Designing a minibinder for a Bradyrhizobium CENP-V/GFA protein

Our target is a CENP-V/GFA domain-containing protein from Bradyrhizobium.

Target sequence: MKYSGRCACGAVCYTIASAPIRGFQCQCSDCQRDTGSGHSSIFVFARSAVSVTGEVREIERTADSGAIKRKGFCPSCGSPIYNKPDEKPEFIGIYVGTLDDASTFKPSVVLFCSRGYAWDHLDPEIPKLPEWHPGSR

Starting binder sequence: NLFKERAKRFFEKVGERLGADAERLFQLFKNGGADMAFDSLLAKHSYNEVIDVLEEVAKELPPEEAEAAEVFIDEAVDARDMIEAFQ

Backbone model:
Amino acid sequence: MKYSGRCACGAVCYTIASAPIRGFQCQCSDCQRDTGSGHSSIFVFARSAVSVTGEVREIERTADSGAIKRKGFCPSCGSPIYNKPDEKPEFIGIYVGTLDDASTFKPSVVLFCSRGYAWDHLDPEIPKLPEWHPGSR
Amino acid sequence: NLFKERAKRFFEKVGERLGADAERLFQLFKNGGADMAFDSLLAKHSYNEVIDVLEEVAKELPPEEAEAAEVFIDEAVDARDMIEAFQ
Repeated sequence: MKYSGRCACGAVCYTIASAPIRGFQCQCSDCQRDTGSGHSSIFVFARSAVSVTGEVREIERTADSGAIKRKGFCPSCGSPIYNKPDEKPEFIGIYVGTLDDASTFKPSVVLFCSRGYAWDHLDPEIPKLPEWHPGSR
Repeated sequence: NLFKERAKRFFEKVGERLGADAERLFQLFKNGGADMAFDSLLAKHSYNEVIDVLEEVAKELPPEEAEAAEVFIDEAVDARDMIEAFQ
């Protein structure tokens, strides 16, 4: 399965040579601010499958957990493109709004739903976690 | 998928123990939604409680049913570990 996408102005483009590993949505404050929306919608791919062309700019962000994430965006139009976690650099999260065809996006979970607004109507069949669930395994 | 059908009784017992919809969990697993099934349990229970119940139930079952249950557990945990990197 192959995907392609671009920023709003077309200066940054990408192609993806594999199927997505997983999709998720997040209603945390950072995701709301990063997208200007009620939530982010992200497909995760193997980093090696994604080829980005054009002038993308990255910024480093530190999550509340202390994890470092590199966010790529188009400096000409501001479109957020991807999220690269330093802890698992083999993965890349693509903001699905930049895909040429996002019709196959099926998130498996919504994170930080305790921070979501009532007007942000998400699929009720998708499990929603109030925060990121605590994991010990 | 005949292999995943072996997990039917696993999800019946899990649903009984955790107060969850066994048929929905089973259908999610069969359709490649082990991550959704696991996360729906985490919406109401702690991670350790869910894992402990899943492992206890798998041990109670015949080998071929336990094998299907272990596939579910592995898929769910792997999917969670991957998403954790983005948090």

Nothing here is measured in the lab: every structure and binding effect is a computational prediction.

1. We begin by changing the binder's serine 40 to asparagine, leucine 42 to glutamate and isoleucine 51 to leucine. Ser40 grazes target Pro127, Leu42 brushes target Leu129 and His133, and Ile51 rests against target Arg137. In this variant, the predicted interaction is preserved, and the starting design remains the parent, the best so far. Glu42 settles against Leu129, Asn40 still grazes Pro127, and Leu51 lets go of Arg137, so small gains and losses may cancel.

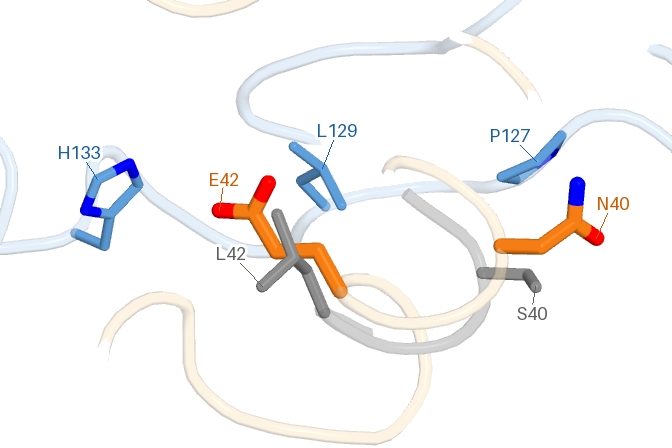
Leucine 42 to glutamate and serine 40 to asparagine, with old side chains gray, new ones orange, and target Pro127, Leu129 and His133 blue. Dashes in these pictures mark polar contacts in a single prediction; the discussion ignores those that don't recur across predictions.

2. Next is phenylalanine 86 to tyrosine, in helix 5. The phenylalanine ring sits among target Phe24, Val44, Asn83, Pro85, Phe91, Ile92 and Gly93. This edit is predicted to hurt binding. The model cannot place the variant reliably, but the only addition is a hydroxyl, which is probably costly to bury in such a largely nonpolar pocket.

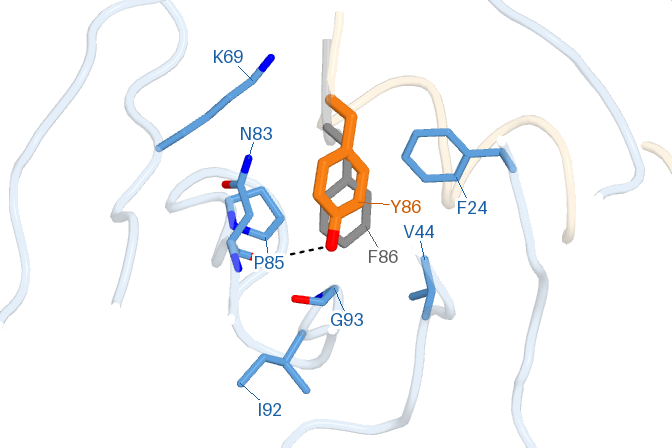
Phenylalanine 86 to tyrosine, with target Phe24, Val44, Asn83 and Pro85.

3. Now take tyrosine 47 to glutamine with phenylalanine 86 to leucine. Tyr47, in helix 4, lies against target Gly135 and Arg137, while Phe86 occupies that pocket. Looking at this pair, the computed verdict is strongly unfavorable. We have no dependable structure to inspect. Leucine may underfill the space the ring held, though the edit at 47 could share the blame.

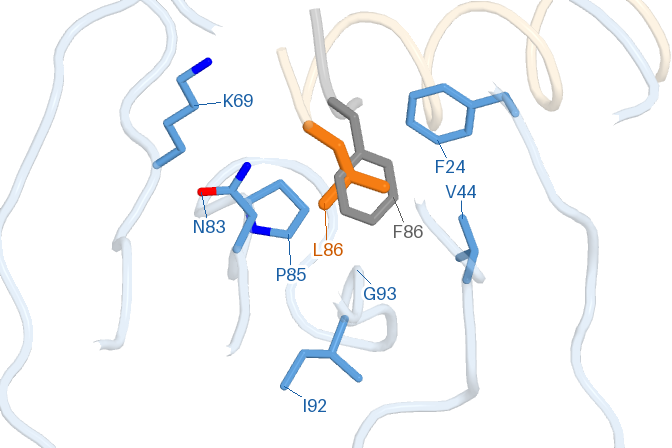
Phenylalanine 86 to leucine, with target Phe24, Val44, Pro85 and Ile92.

4. This design combines aspartate 52 to glutamine, alanine 85 to tyrosine and phenylalanine 86 to leucine. Asp52 has no lasting contact, and Ala85, beside the pocket-filling Phe86, nestles against target Pro85 and Lys88. The call on predicted binding is unfavorable. The binding geometry is uncertain. Losing the ring at 86 is again a suspect, as is crowding at 85, but neither is tested alone.

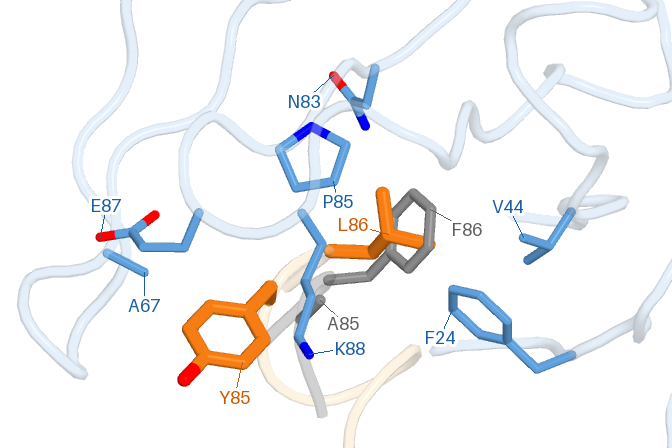
Phenylalanine 86 to leucine and alanine 85 to tyrosine, with target Phe24, Val44, Pro85 and Lys88.

5. Consider aspartate 81 to glutamate and glutamate 84 to arginine, both in helix 5. Asp81 just reaches target Lys88, and Glu84 leans on target Trp132. With these edits, the binder is expected to grip about the same, so the parent stays. Arg84 keeps the tryptophan contact and adds a salt bridge to target Glu87. That bridge may earn little because water competes for both charges.

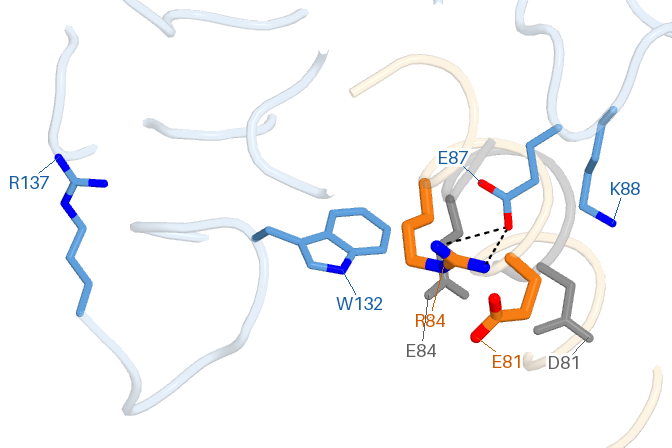
Glutamate 84 to arginine and aspartate 81 to glutamate, with target Glu87, Lys88 and Trp132.

6. Here is isoleucine 51 to leucine by itself, at the helix 4 position that meets target Arg137. As a variant of the parent, it is modelled as an equally effective binder, and we do not carry it forward. Leucine makes no persistent contact, which suggests that this bit of packing is dispensable.

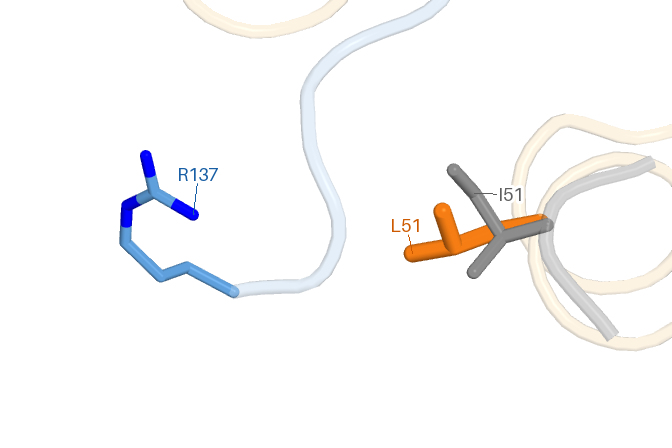
Isoleucine 51 to leucine, with target Arg137.

7. We change the binder's arginine 24 to alanine and isoleucine 83 to glutamate. Arg24, in helix 2, skims target Glu125, while Ile83 fits against target Arg22, Phe24 and Trp132. In this variant, the predicted interaction is weakened. No reliable pose emerges. Since Arg24 is peripheral, the likelier cause is a carboxylate placed against aromatic rings, even with an arginine nearby.

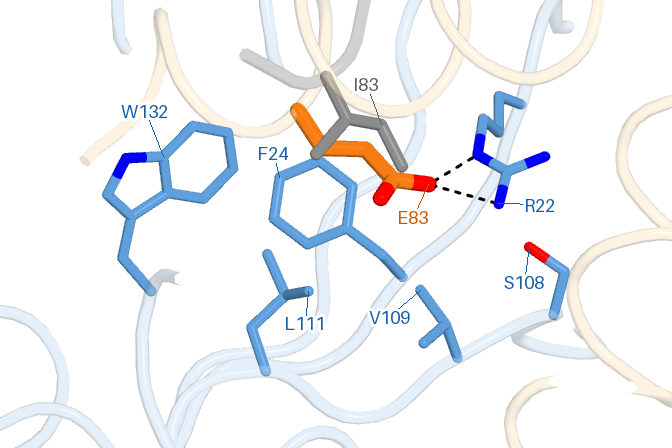
Isoleucine 83 to glutamate, with target Arg22, Phe24 and Trp132.

8. Next come glycine 33 to glutamate and glutamate 84 to glycine. Gly33 sits in a loop with no regular target partner, and Glu84 leans on target Trp132. The pair is predicted to help binding, and this design becomes the parent. Glu33 now just reaches target Lys106, while Gly84 hardly meets Trp132. Charge attraction at 33 could help, as could removing an acid near target Glu87, but these light contacts do not settle it.

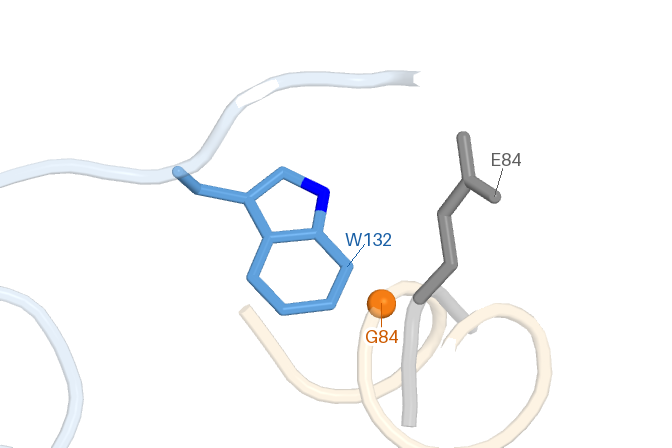
Glutamate 84 to glycine, with target Trp132.

9. On that parent we try isoleucine 83 to arginine and alanine 85 to tyrosine. Ile83 lies against target Arg22, Phe24 and Trp132, and Ala85 against target Pro85 and Lys88. Looking at these edits, the computed verdict is strongly unfavorable. Without a trustworthy structure we can only infer why: Arg83 would bring positive charge toward target Arg22, and tyrosine may not fit where a methyl group did.

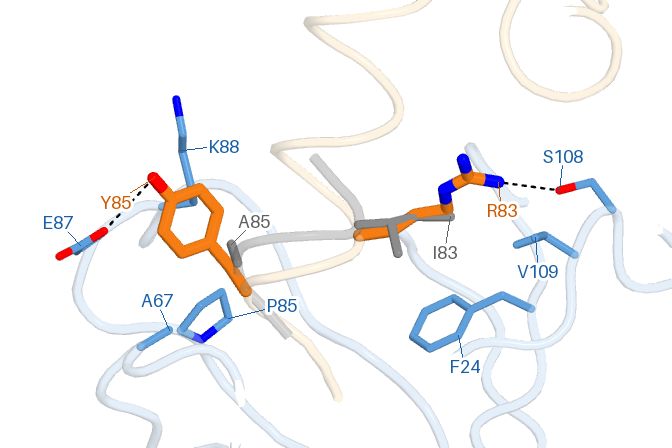
Alanine 85 to tyrosine and isoleucine 83 to arginine, with target Phe24, Pro85 and Lys88.

10. This design has aspartate 74 to glutamine, alanine 85 to aspartate and glutamine 87 to tyrosine. Asp74 forms a salt bridge with target Arg137, Ala85 meets target Pro85 and Lys88, and the terminal Gln87 brushes target Ala63 and Lys69. The call on predicted binding is strongly unfavorable. The model finds no convincing arrangement. Glutamine cannot keep the salt bridge, and Asp85 would press a charge against a proline ring, but any of the edits could contribute.

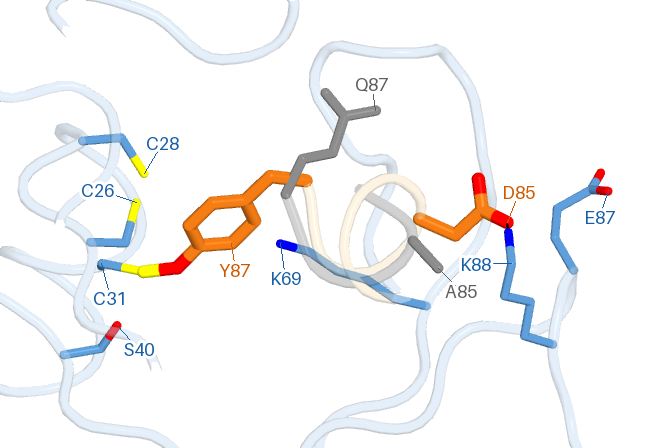
Glutamine 87 to tyrosine and alanine 85 to aspartate, with target Cys26, Lys69, Glu87 and Lys88.

11. Now take serine 40 to valine and glycine 84 to tyrosine. In this parent Ser40 rests on target Pro127, and Gly84 grazes target Trp132. With these edits, the binder is expected to grip worse. Tyr84 does pack against target Leu111, Phe112 and Trp132, and hydrogen bonds to the Glu131 backbone. But the binder's Val40 and Met36 loosen from target Pro127, its Ala79 loses packing with target Arg22, and its Ile83 leaves Trp132. The added bulk seems to buy new contacts by unseating existing ones.

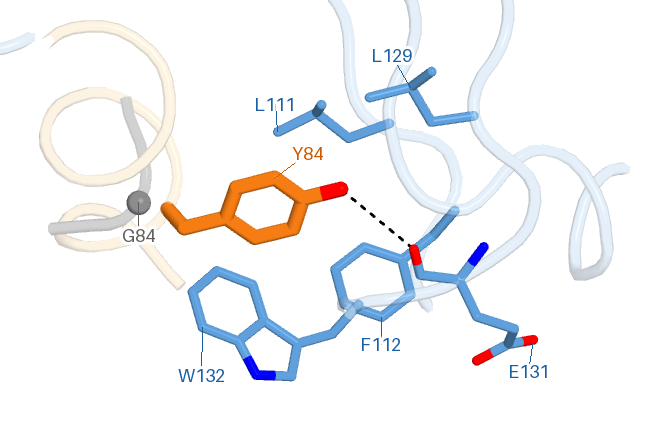
Glycine 84 to tyrosine, with target Leu111, Phe112, Glu131 and Trp132.

12. We combine arginine 24 to tyrosine, aspartate 74 to tryptophan and alanine 85 to isoleucine. The old residues respectively skim target Glu125, pair with target Arg137, and sit against target Pro85 and Lys88. As a variant of the parent, this is predicted to be a far weaker binder. Its placement is unresolved. Each design so far that enlarges Ala85 fares worse, hinting at limited room, although other edits always come along.

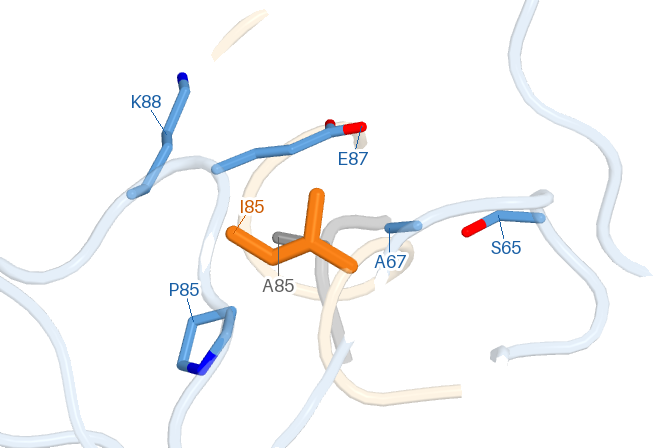
Alanine 85 to isoleucine, with target Pro85, Glu87 and Lys88.

13. Consider glutamate 55 to tryptophan, aspartate 74 to tryptophan and methionine 82 to leucine. Both acids form salt bridges with target Arg137, and Met82 touches target Arg22, Val44 and Phe91. In this variant, the computed interaction is preserved, and the parent stays. Neither tryptophan engages the target, while Leu82 keeps Val44 and Phe91. Those salt bridges appear expendable, though new hydrogen bonds elsewhere, to target Glu125 and Arg22, may compensate.

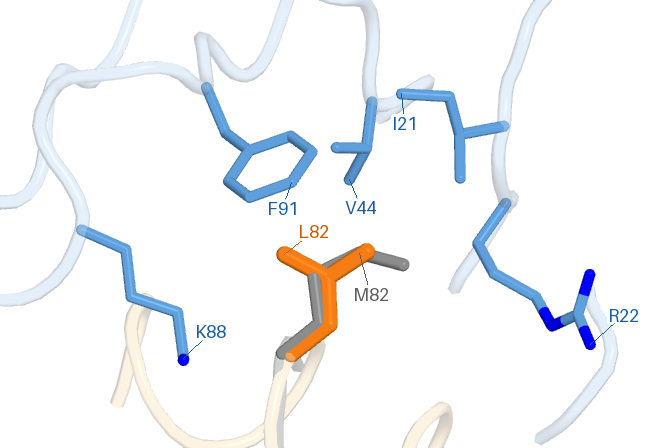
Methionine 82 to leucine, with target Arg22, Val44 and Phe91.

14. Here is aspartate 39 to phenylalanine, in helix 3. Asp39 makes a salt bridge with target Arg22 and lies against target Val109 and Pro127. This edit is predicted to help binding greatly, and it joins the parent. The ring covers target Ser108, Val109 and Pro127, and binder Asp35 gains packing against Ser108. This mostly nonpolar patch probably prefers a hydrophobic ring to a charge that must shed water, even at the price of a salt bridge.

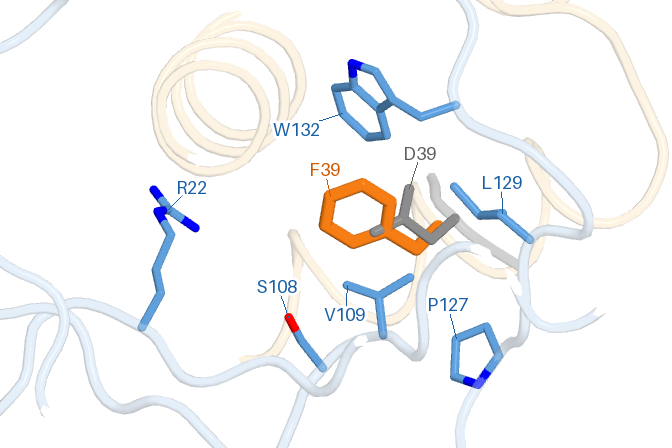
Aspartate 39 to phenylalanine, with target Arg22, Ser108, Val109 and Pro127.

15. Next are methionine 36 to arginine and arginine 80 to histidine. Met36 rests on target Ser108 and Pro127. Arg80 lies along target Trp132 and Pro134 and hydrogen bonds to the backbone of His133 and Gly135. Looking at this pair, the predicted verdict is neutral, so we keep the parent. His80 retains those contacts except the Gly135 bond. Arg36 hydrogen bonds to the backbone of target Pro107 but sits close to target Lys106, where repulsion may offset the gain.

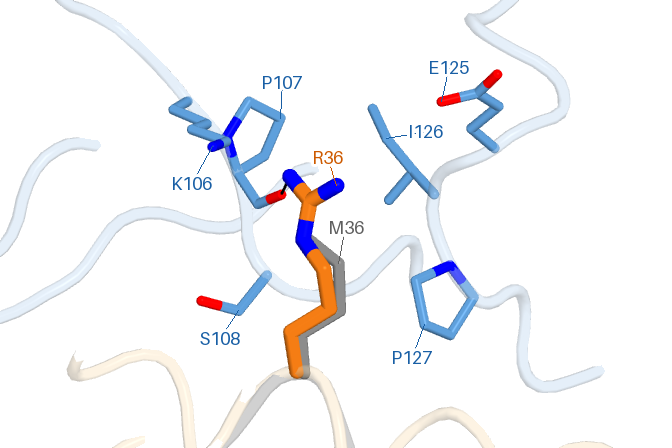
Methionine 36 to arginine, with target Lys106, Pro107, Ser108 and Pro127.

16. This design has tyrosine 47 to phenylalanine, arginine 80 to histidine and methionine 82 to isoleucine. Tyr47 touches target Gly135 and Arg137, Arg80 follows the target from Trp132 to Gly135, and Met82 meets target Ile21, Arg22, Val44 and Phe91. The call on predicted binding is favorable, and all three edits enter the parent. Phe47 now lies on target Gly135 and Ser136, His80 packs against Gly135 while keeping the His133 backbone bond, and Ile82 holds Arg22 and Phe91. Binder Phe39 also reaches target Trp132, and binder Val77 reaches target Arg137. More compact side chains may let the helices seat better, but no single edit can take the credit.

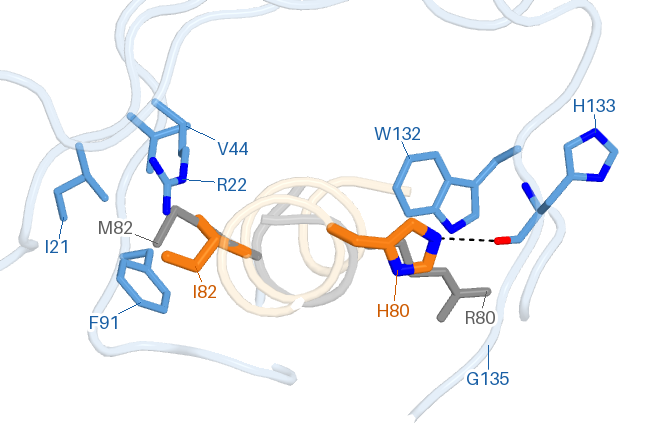
Arginine 80 to histidine and methionine 82 to isoleucine, with target Arg22, Phe91, Trp132 and His133.

17. Now take methionine 36 to tyrosine, alanine 43 to serine and glutamate 55 to aspartate. Met36 covers target Ser108, Ile126 and Pro127, Ala43 brushes target Lys128 and Leu129, and Glu55 pairs with target Arg137. With these edits, the binder is expected to grip about the same, and the parent stands. All those contacts survive. Tyr36 adds a hydrogen bond to the backbone of target Glu125, which perhaps only replaces one with water.

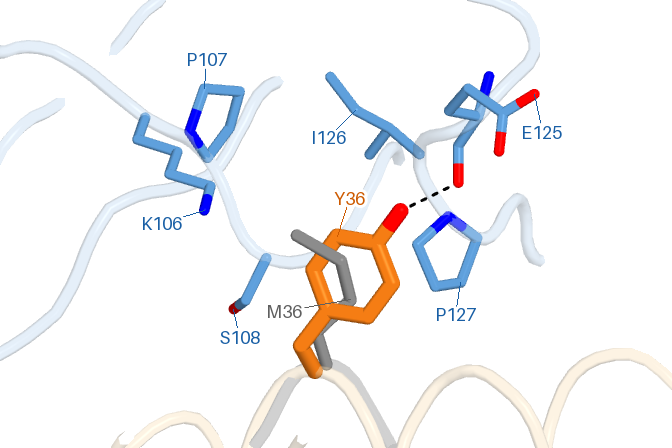
Methionine 36 to tyrosine, with target Ser108, Glu125, Ile126 and Pro127.

The best overall is design 16, with a confidently modelled interface and far better predicted binding than the start. It carries glycine 33 to glutamate, aspartate 39 to phenylalanine, tyrosine 47 to phenylalanine, arginine 80 to histidine, methionine 82 to isoleucine and glutamate 84 to glycine.

Its sequence: NLFKERAKRFFEKVGERLGADAERLFQLFKNGEADMAFFSLLAKHSFNEVIDVLEEVAKELPPEEAEAAEVFIDEAVDAHDIIGAFQ

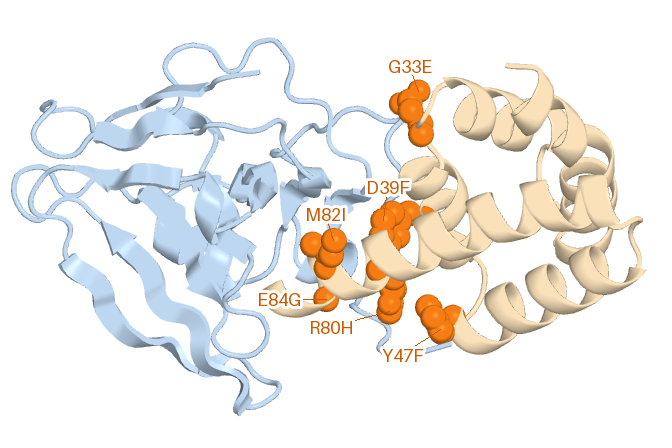
The whole final complex, with the target pale blue, the binder pale orange, and side chains that differ from the start as orange spheres.

So what does this target want? The predictions favor hydrophobic anchors on two helices. Helix 3 offers phenylalanine at 39 to the patch around target Val109 and Pro127, the clearest gain from a single edit. Helix 5 offers phenylalanine at 86 to the pocket lined by target Phe24, Val44 and Phe91. Evidence from combined edits also favors isoleucine at 83, a nonpolar residue at 82 and a small one at 85, with binder Phe47 and His80 along the target stretch from Trp132 to Ser136.

Around those anchors, the best model places acids against the target's positive charges: binder Glu33 with Lys106, Asp35 and Asp78 with Arg22, Asp81 with Lys88, and Glu55, Glu70 and Asp74 with Arg137. Individual salt bridges appear negotiable, as do binder positions 36 and 51. The predictions argue against a hydroxyl on the ring at 86 and, less directly, against leucine there, charge at 83, and bulk or charge at 85. They also discourage gaining contacts at the edge, as tyrosine at 84 does, when the central packing loosens in the same design.